Engineer: The target is a YgjP-like metallopeptidase domain-containing protein from Archaea.

Target sequence: MISKQRLKREVWYWAKQVGVKPKEVHMRKMPRKWGSCSSKGRLTFSYALLYKPYPFRARAIVHELLHLRYPTHTKMFKSLLSAHLNKKGIKSNNIKL

Starting minibinder: DNNERFTSEDAKAWLEDFAFLAEKRPISPESRRRLAELAARMRSTTSIREAIAIFDEMLDVIQ

In silico complex, binder last:
């Protein structure tokens, strides 16, 4: 388990890598999702994410960051998600849970 | 933000993202000309749906 502060530092690290700027970053109890992105640039992440290993957290973070620019899960969205993770040595085509 | 509208700022950001995906890819002169045409279309469209289709076509060019 990691701290909320560490998760928020990971979010800002990846925001710089992806080239986006969230307006706000929050955490909530979210039983059905790992995160969300509002149309106003507010990112919200599940507290459950604090208990996941780094590759899982990074994927969830980049996924929500890309929604700041790309609203749907197109081929380009998936390609960008994969490419950002792979550049940092994180397997992007790994586990479907 | 961009609820079904696509701006020149969006086009710039998307084309920079494409350049990231195309980095280190060998690109023929013919493909380079096609990519330039597609990029010009992306800069001129106001439709996010059309921009998605253009980006997907650009990805196919560098496959």

Analyst: Every structure and every effect on binding here is a computational prediction, not a measurement.

Engineer: The first trial swaps the binder's D to N at position 56. Does binding go up, go down or stay flat?

Analyst: Far down, by prediction. D56, in helix 3, only grazes the target's K75 and M76, yet the variant has no reliable binding pose. Asparagine is similar in size but neutral, so the negative charge near K75 may matter.

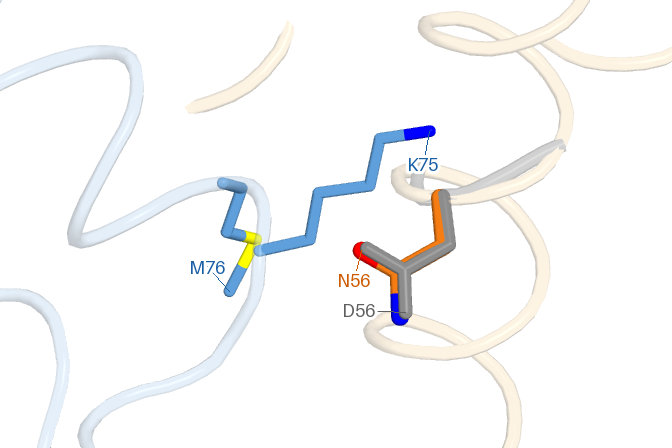
D to N at position 56, overlaid on the parent's pose near K75 and M76, with the old side chain gray, the new one orange and target residues blue. Here and below, any dashes link polar atoms that lie close in one sampled model; the description keeps to bonds found in a majority of the models.

Engineer: Do A to L at position 13, L to H at 21 and D to T at 60 together improve on the parent?

Analyst: No, they are a large predicted step backward, with no dependable pose. In the parent, A13 rests against the target's R69, L21 against S79 and L80, and D60 forms a salt bridge with K75. Crowding, added polarity or the missing charge could each be responsible.

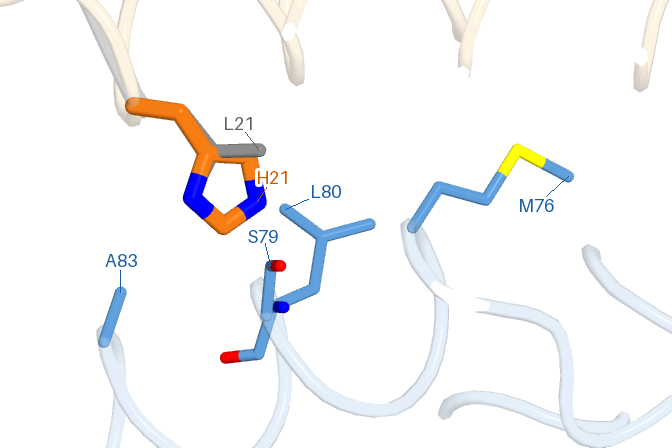
L to H at position 21, overlaid on the parent's pose near the target's M76, S79, L80 and A83.

Engineer: Would L to D at position 21 help or hurt?

Analyst: It is predicted to hurt badly, leaving the placement uncertain. This helix 1 leucine covers the target's S79 and L80, where a short, charged side chain would probably pack poorly and be costly to bury.

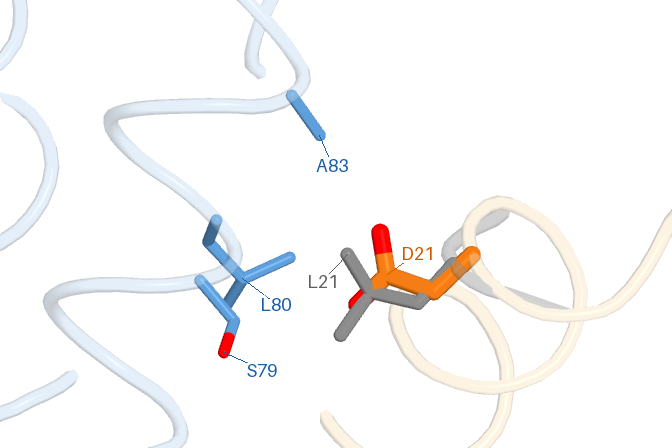
L to D at position 21, overlaid on the parent's pose near the target's S79, L80 and A83.

Engineer: How would you characterise I to Y at position 48?

Analyst: Impaired binding is expected. I48, in helix 3, sits against P71 in a target loop, while tyrosine makes no lasting contact. The larger ring seems to fit that spot less well.

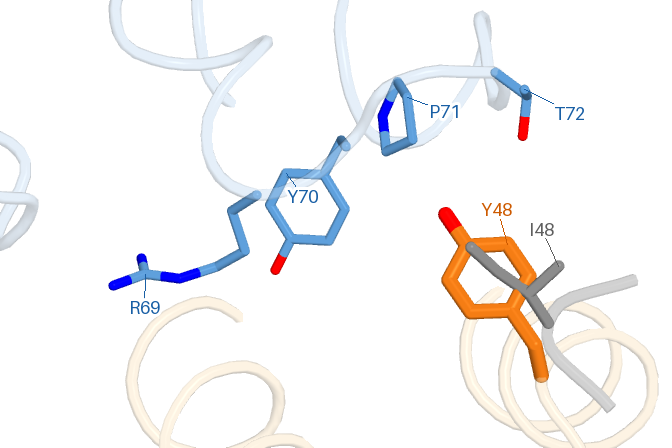
I to Y at position 48, beside the target's R69, Y70, P71 and T72.

Engineer: Is D to E at position 17 worth keeping?

Analyst: No, predicted binding falls sharply, and no clear pose emerges. D17, in helix 1, forms a salt bridge with the target's R69, hydrogen-bonds to Y70, and lies against Y70 and L80. Glutamate keeps the charge, so its extra carbon probably upsets a precise geometry.

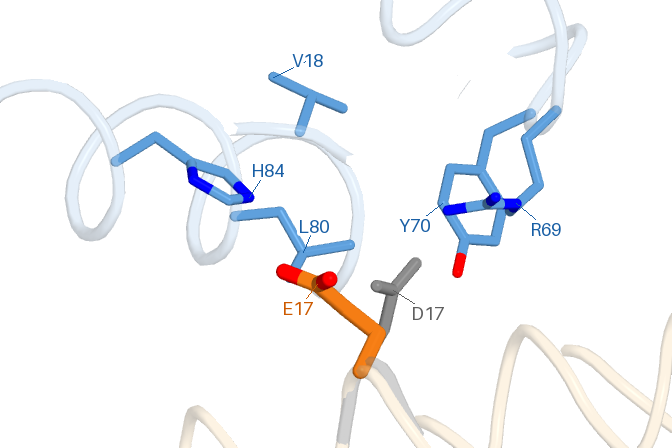
D to E at position 17, overlaid on the parent's pose near the target's R69, Y70 and L80.

Engineer: Combining E to K at position 23, F to M at 55 and D to E at 60 would impair recognition. True?

Analyst: True, and severely in the prediction, which finds no trustworthy pose. The parent's E23 is a loop residue without a stable target contact, F55 touches the target's M76, and D60 pairs with K75. This trial cannot separate the three effects.

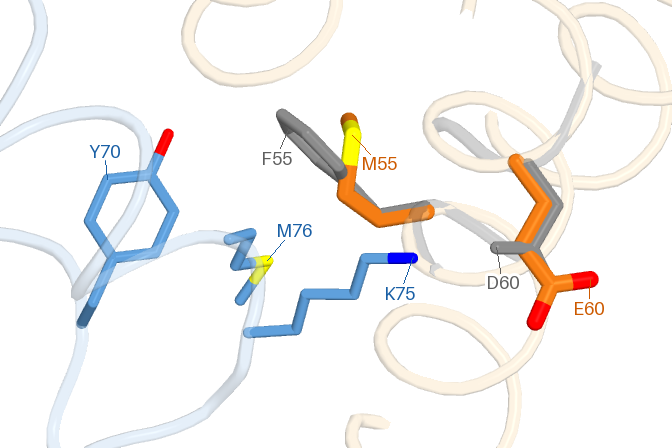
F to M at position 55 and D to E at 60, overlaid on the parent's pose near the target's Y70, K75 and M76.

Engineer: D to Q at position 56: up, down or flat?

Analyst: Steeply down, as computed. Glutamine brushes the target's T74 and K75 rather than K75 and M76, and the binder's I52 loses its contact with T74. As with asparagine, the missing charge is a plausible cause.

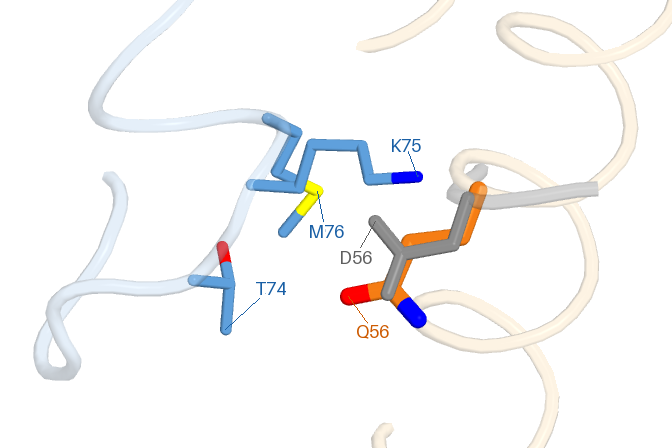
D to Q at position 56, beside the target's T74, K75 and M76.

Engineer: Is E to R at position 16 an improvement?

Analyst: Yes, a predicted improvement, and it becomes the parent. E16, in helix 1, has no persistent target contact, while arginine brings a positive charge near the target's R69. That should repel, so the contacts do not explain the gain.

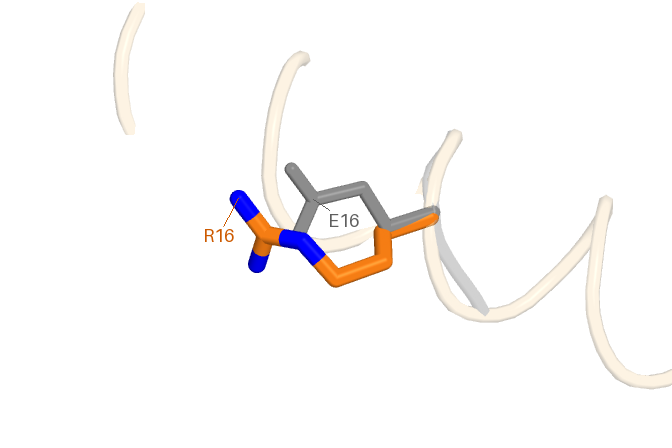
E to R at position 16, with no target residue close enough to draw.

Engineer: Would L to F at position 21, E to S at 23 and D to M at 56 help or hurt?

Analyst: They hurt greatly in the model, and the pose becomes unreliable. The swaps put a bulky ring where leucine meets the target's S79 and L80, and remove acids that skim K87 and K75. None can be singled out.

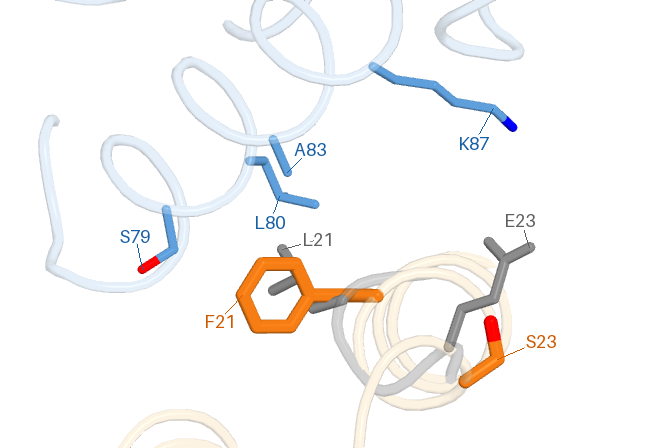
L to F at position 21 and E to S at 23, overlaid on the parent's pose near the target's S79, L80, A83 and K87.

Engineer: What is the outcome of L to F at position 59?

Analyst: Essentially unchanged predicted binding, so the parent stays. This helix 3 position keeps its contacts with the target's K75 and M76 and adds S79. The binder's I48 gains P71 and F55 gains Y70, but W14 and I52 lose M76. The gains and losses may cancel.

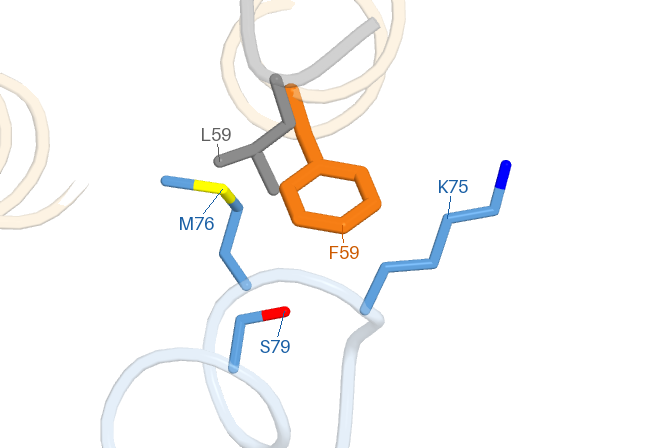
L to F at position 59, beside the target's K75, M76 and S79.

Engineer: Would D to Q at position 56 be worth adopting in the parent that carries R16?

Analyst: No, computed binding declines steeply here too, now without a credible pose. Aspartate's light contact with the target's K75 and M76 seems to understate its value.

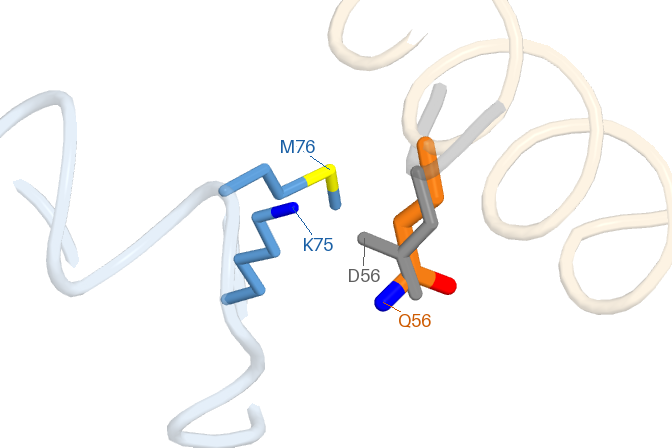
D to Q at position 56, beside the target's K75 and M76.

Engineer: F to M at position 55, alone, would impair recognition. True?

Analyst: Not true. Predicted recognition improves greatly, and this becomes the parent. Both side chains, in helix 3, touch the target's M76. The binder's W14 and I52 let go of M76, while L21 gains it, F20 gains L80 and I48 gains P71. Flexible methionine may let the helices settle more snugly than a rigid ring allows.

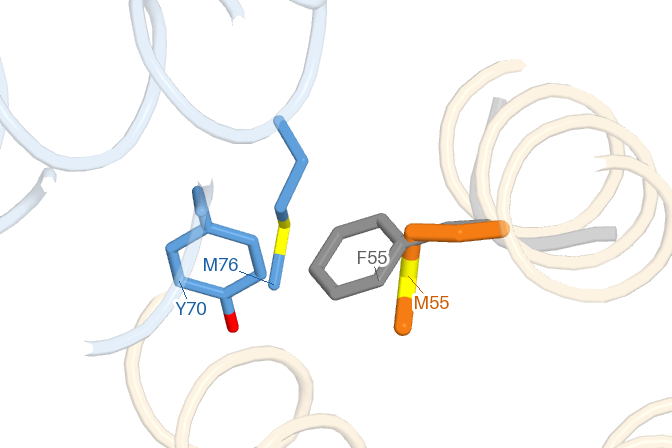
F to M at position 55, beside the target's Y70 and M76.

Engineer: L to Q at position 21: up, down or flat?

Analyst: Far down in the prediction, with no settled pose. The parent's leucine now touches the target's M76, S79 and L80. Neutral glutamine fares badly just as aspartate does, suggesting that this patch needs a nonpolar partner.

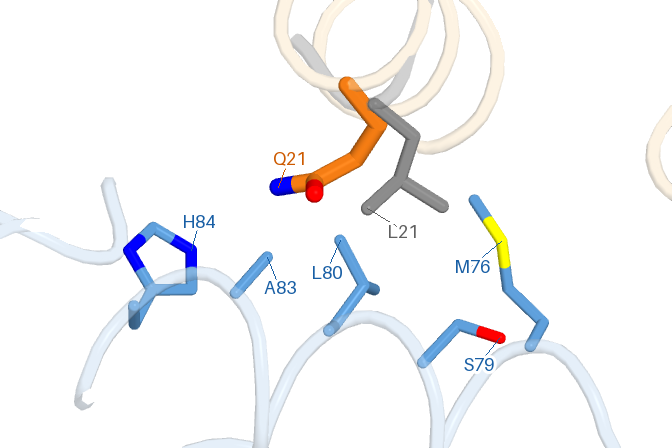
L to Q at position 21, overlaid on the parent's pose near the target's M76, S79 and L80.

Engineer: Does E to K at position 23 improve on the parent?

Analyst: No, it is a major predicted setback, with the pose in doubt. E23 holds no steady target contact, so direct contacts cannot explain it, though repulsion from the target's K87 is possible. This swap may also account for the earlier loss when it accompanied M55 and E60.

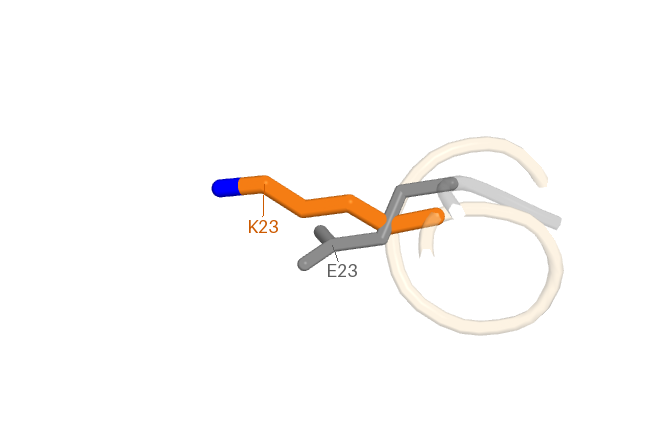
E to K at position 23, with no target residue close enough to draw.

Engineer: Would E to Q at position 57 help or hurt?

Analyst: Neither, really, by prediction, and the parent stays. Neither side chain at this helix 3 position engages the target. Unlike the charge at 56, this one appears dispensable.

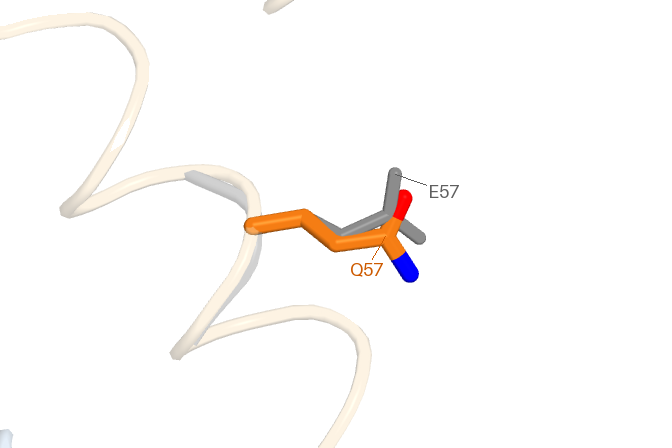
E to Q at position 57, with no target residue close enough to draw.

Engineer: How would you characterise L to E at position 59?

Analyst: Heavily impaired binding, as modelled. Glutamate still touches the target's K75 but loses M76, while the binder's F20 loses L80 and I48 loses P71. With phenylalanine tolerated, hydrophobic cover for M76 seems more useful here than a charge opposite K75.

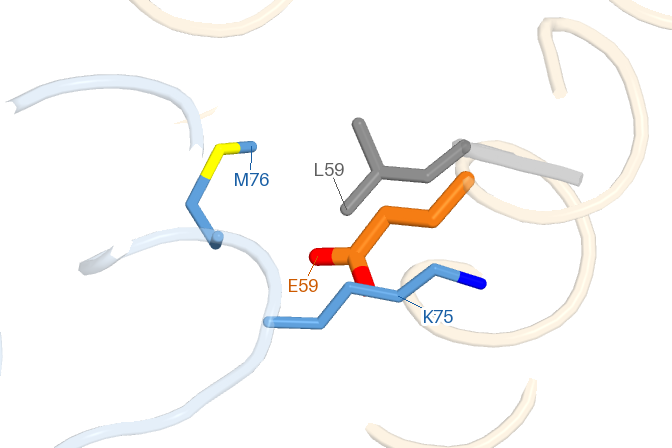
L to E at position 59, beside the target's K75 and M76.

Engineer: Are D to N at position 1, R to T at 16 and K to G at 24 worth keeping together?

Analyst: Yes, predicted binding improves, making this the parent. Loop positions 1 and 24 have no regular target contact before or after. Threonine also has none, but removes the like charge beside the target's R69, and the binder's W14 gains a hydrogen bond to the R69 backbone. Reduced repulsion may contribute, but no single swap can take the credit.

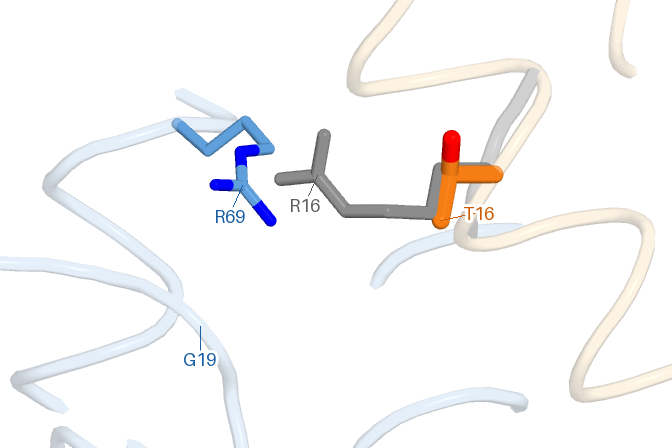
R to T at position 16, beside the target's G19 and R69.

Engineer: F to A at position 18 would impair recognition. True?

Analyst: True, the predicted loss is large, so the parent stays. Both side chains only graze the target's M76, but W14 loses its hydrogen bond to R69 and I48 loses P71. The helix 1 ring may brace the binder's own fold.

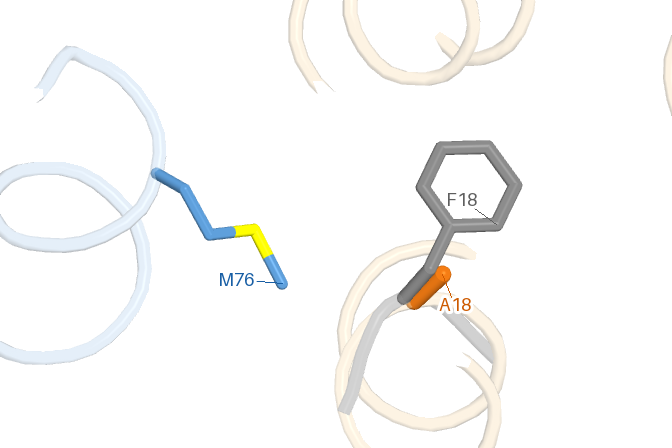
F to A at position 18, beside the target's M76.

Engineer: Which design is best overall, and what does this target want?

Analyst: The best carries N1, T16, G24 and M55. It is predicted to bind far better than the start, with a confidently modelled interface.

Final sequence: NNNERFTSEDAKAWLTDFAFLAEGRPISPESRRRLAELAARMRSTTSIREAIAIMDEMLDVIQ

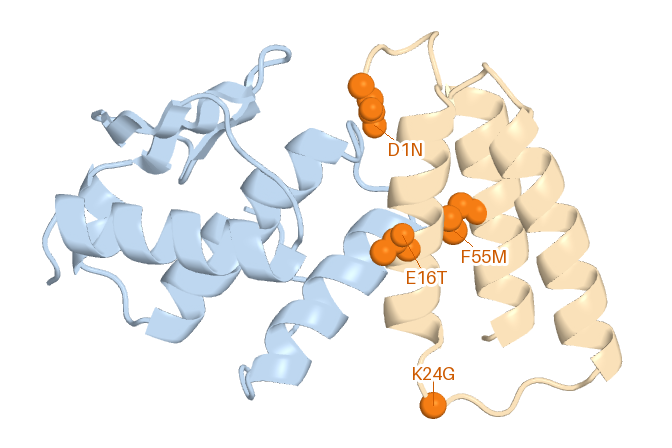
The final complex, with the target pale blue, the binder pale orange and side chains that differ from the start as orange spheres.

Analyst: The predictions favor a hydrophobic face with well-placed aspartates. In helix 1, D17 pairs with the target's R69 and Y70, supported by A13 and W14, while F20 and L21 cover the helix running from M76 to K87. In helix 3, I48 meets the target's P71, I52 meets T74, and D60 pairs with K75, though D60 is never swapped alone. Around the target's M76, they favor methionine over phenylalanine at 55, and leucine or phenylalanine at 59.

They also favor keeping the binder's F18, E23 and D56, despite little direct contact. The swaps to avoid are polar side chains at 21, a longer acid at 17, alanine at 18, lysine at 23, tyrosine at 48, amides at 56 and glutamate at 59.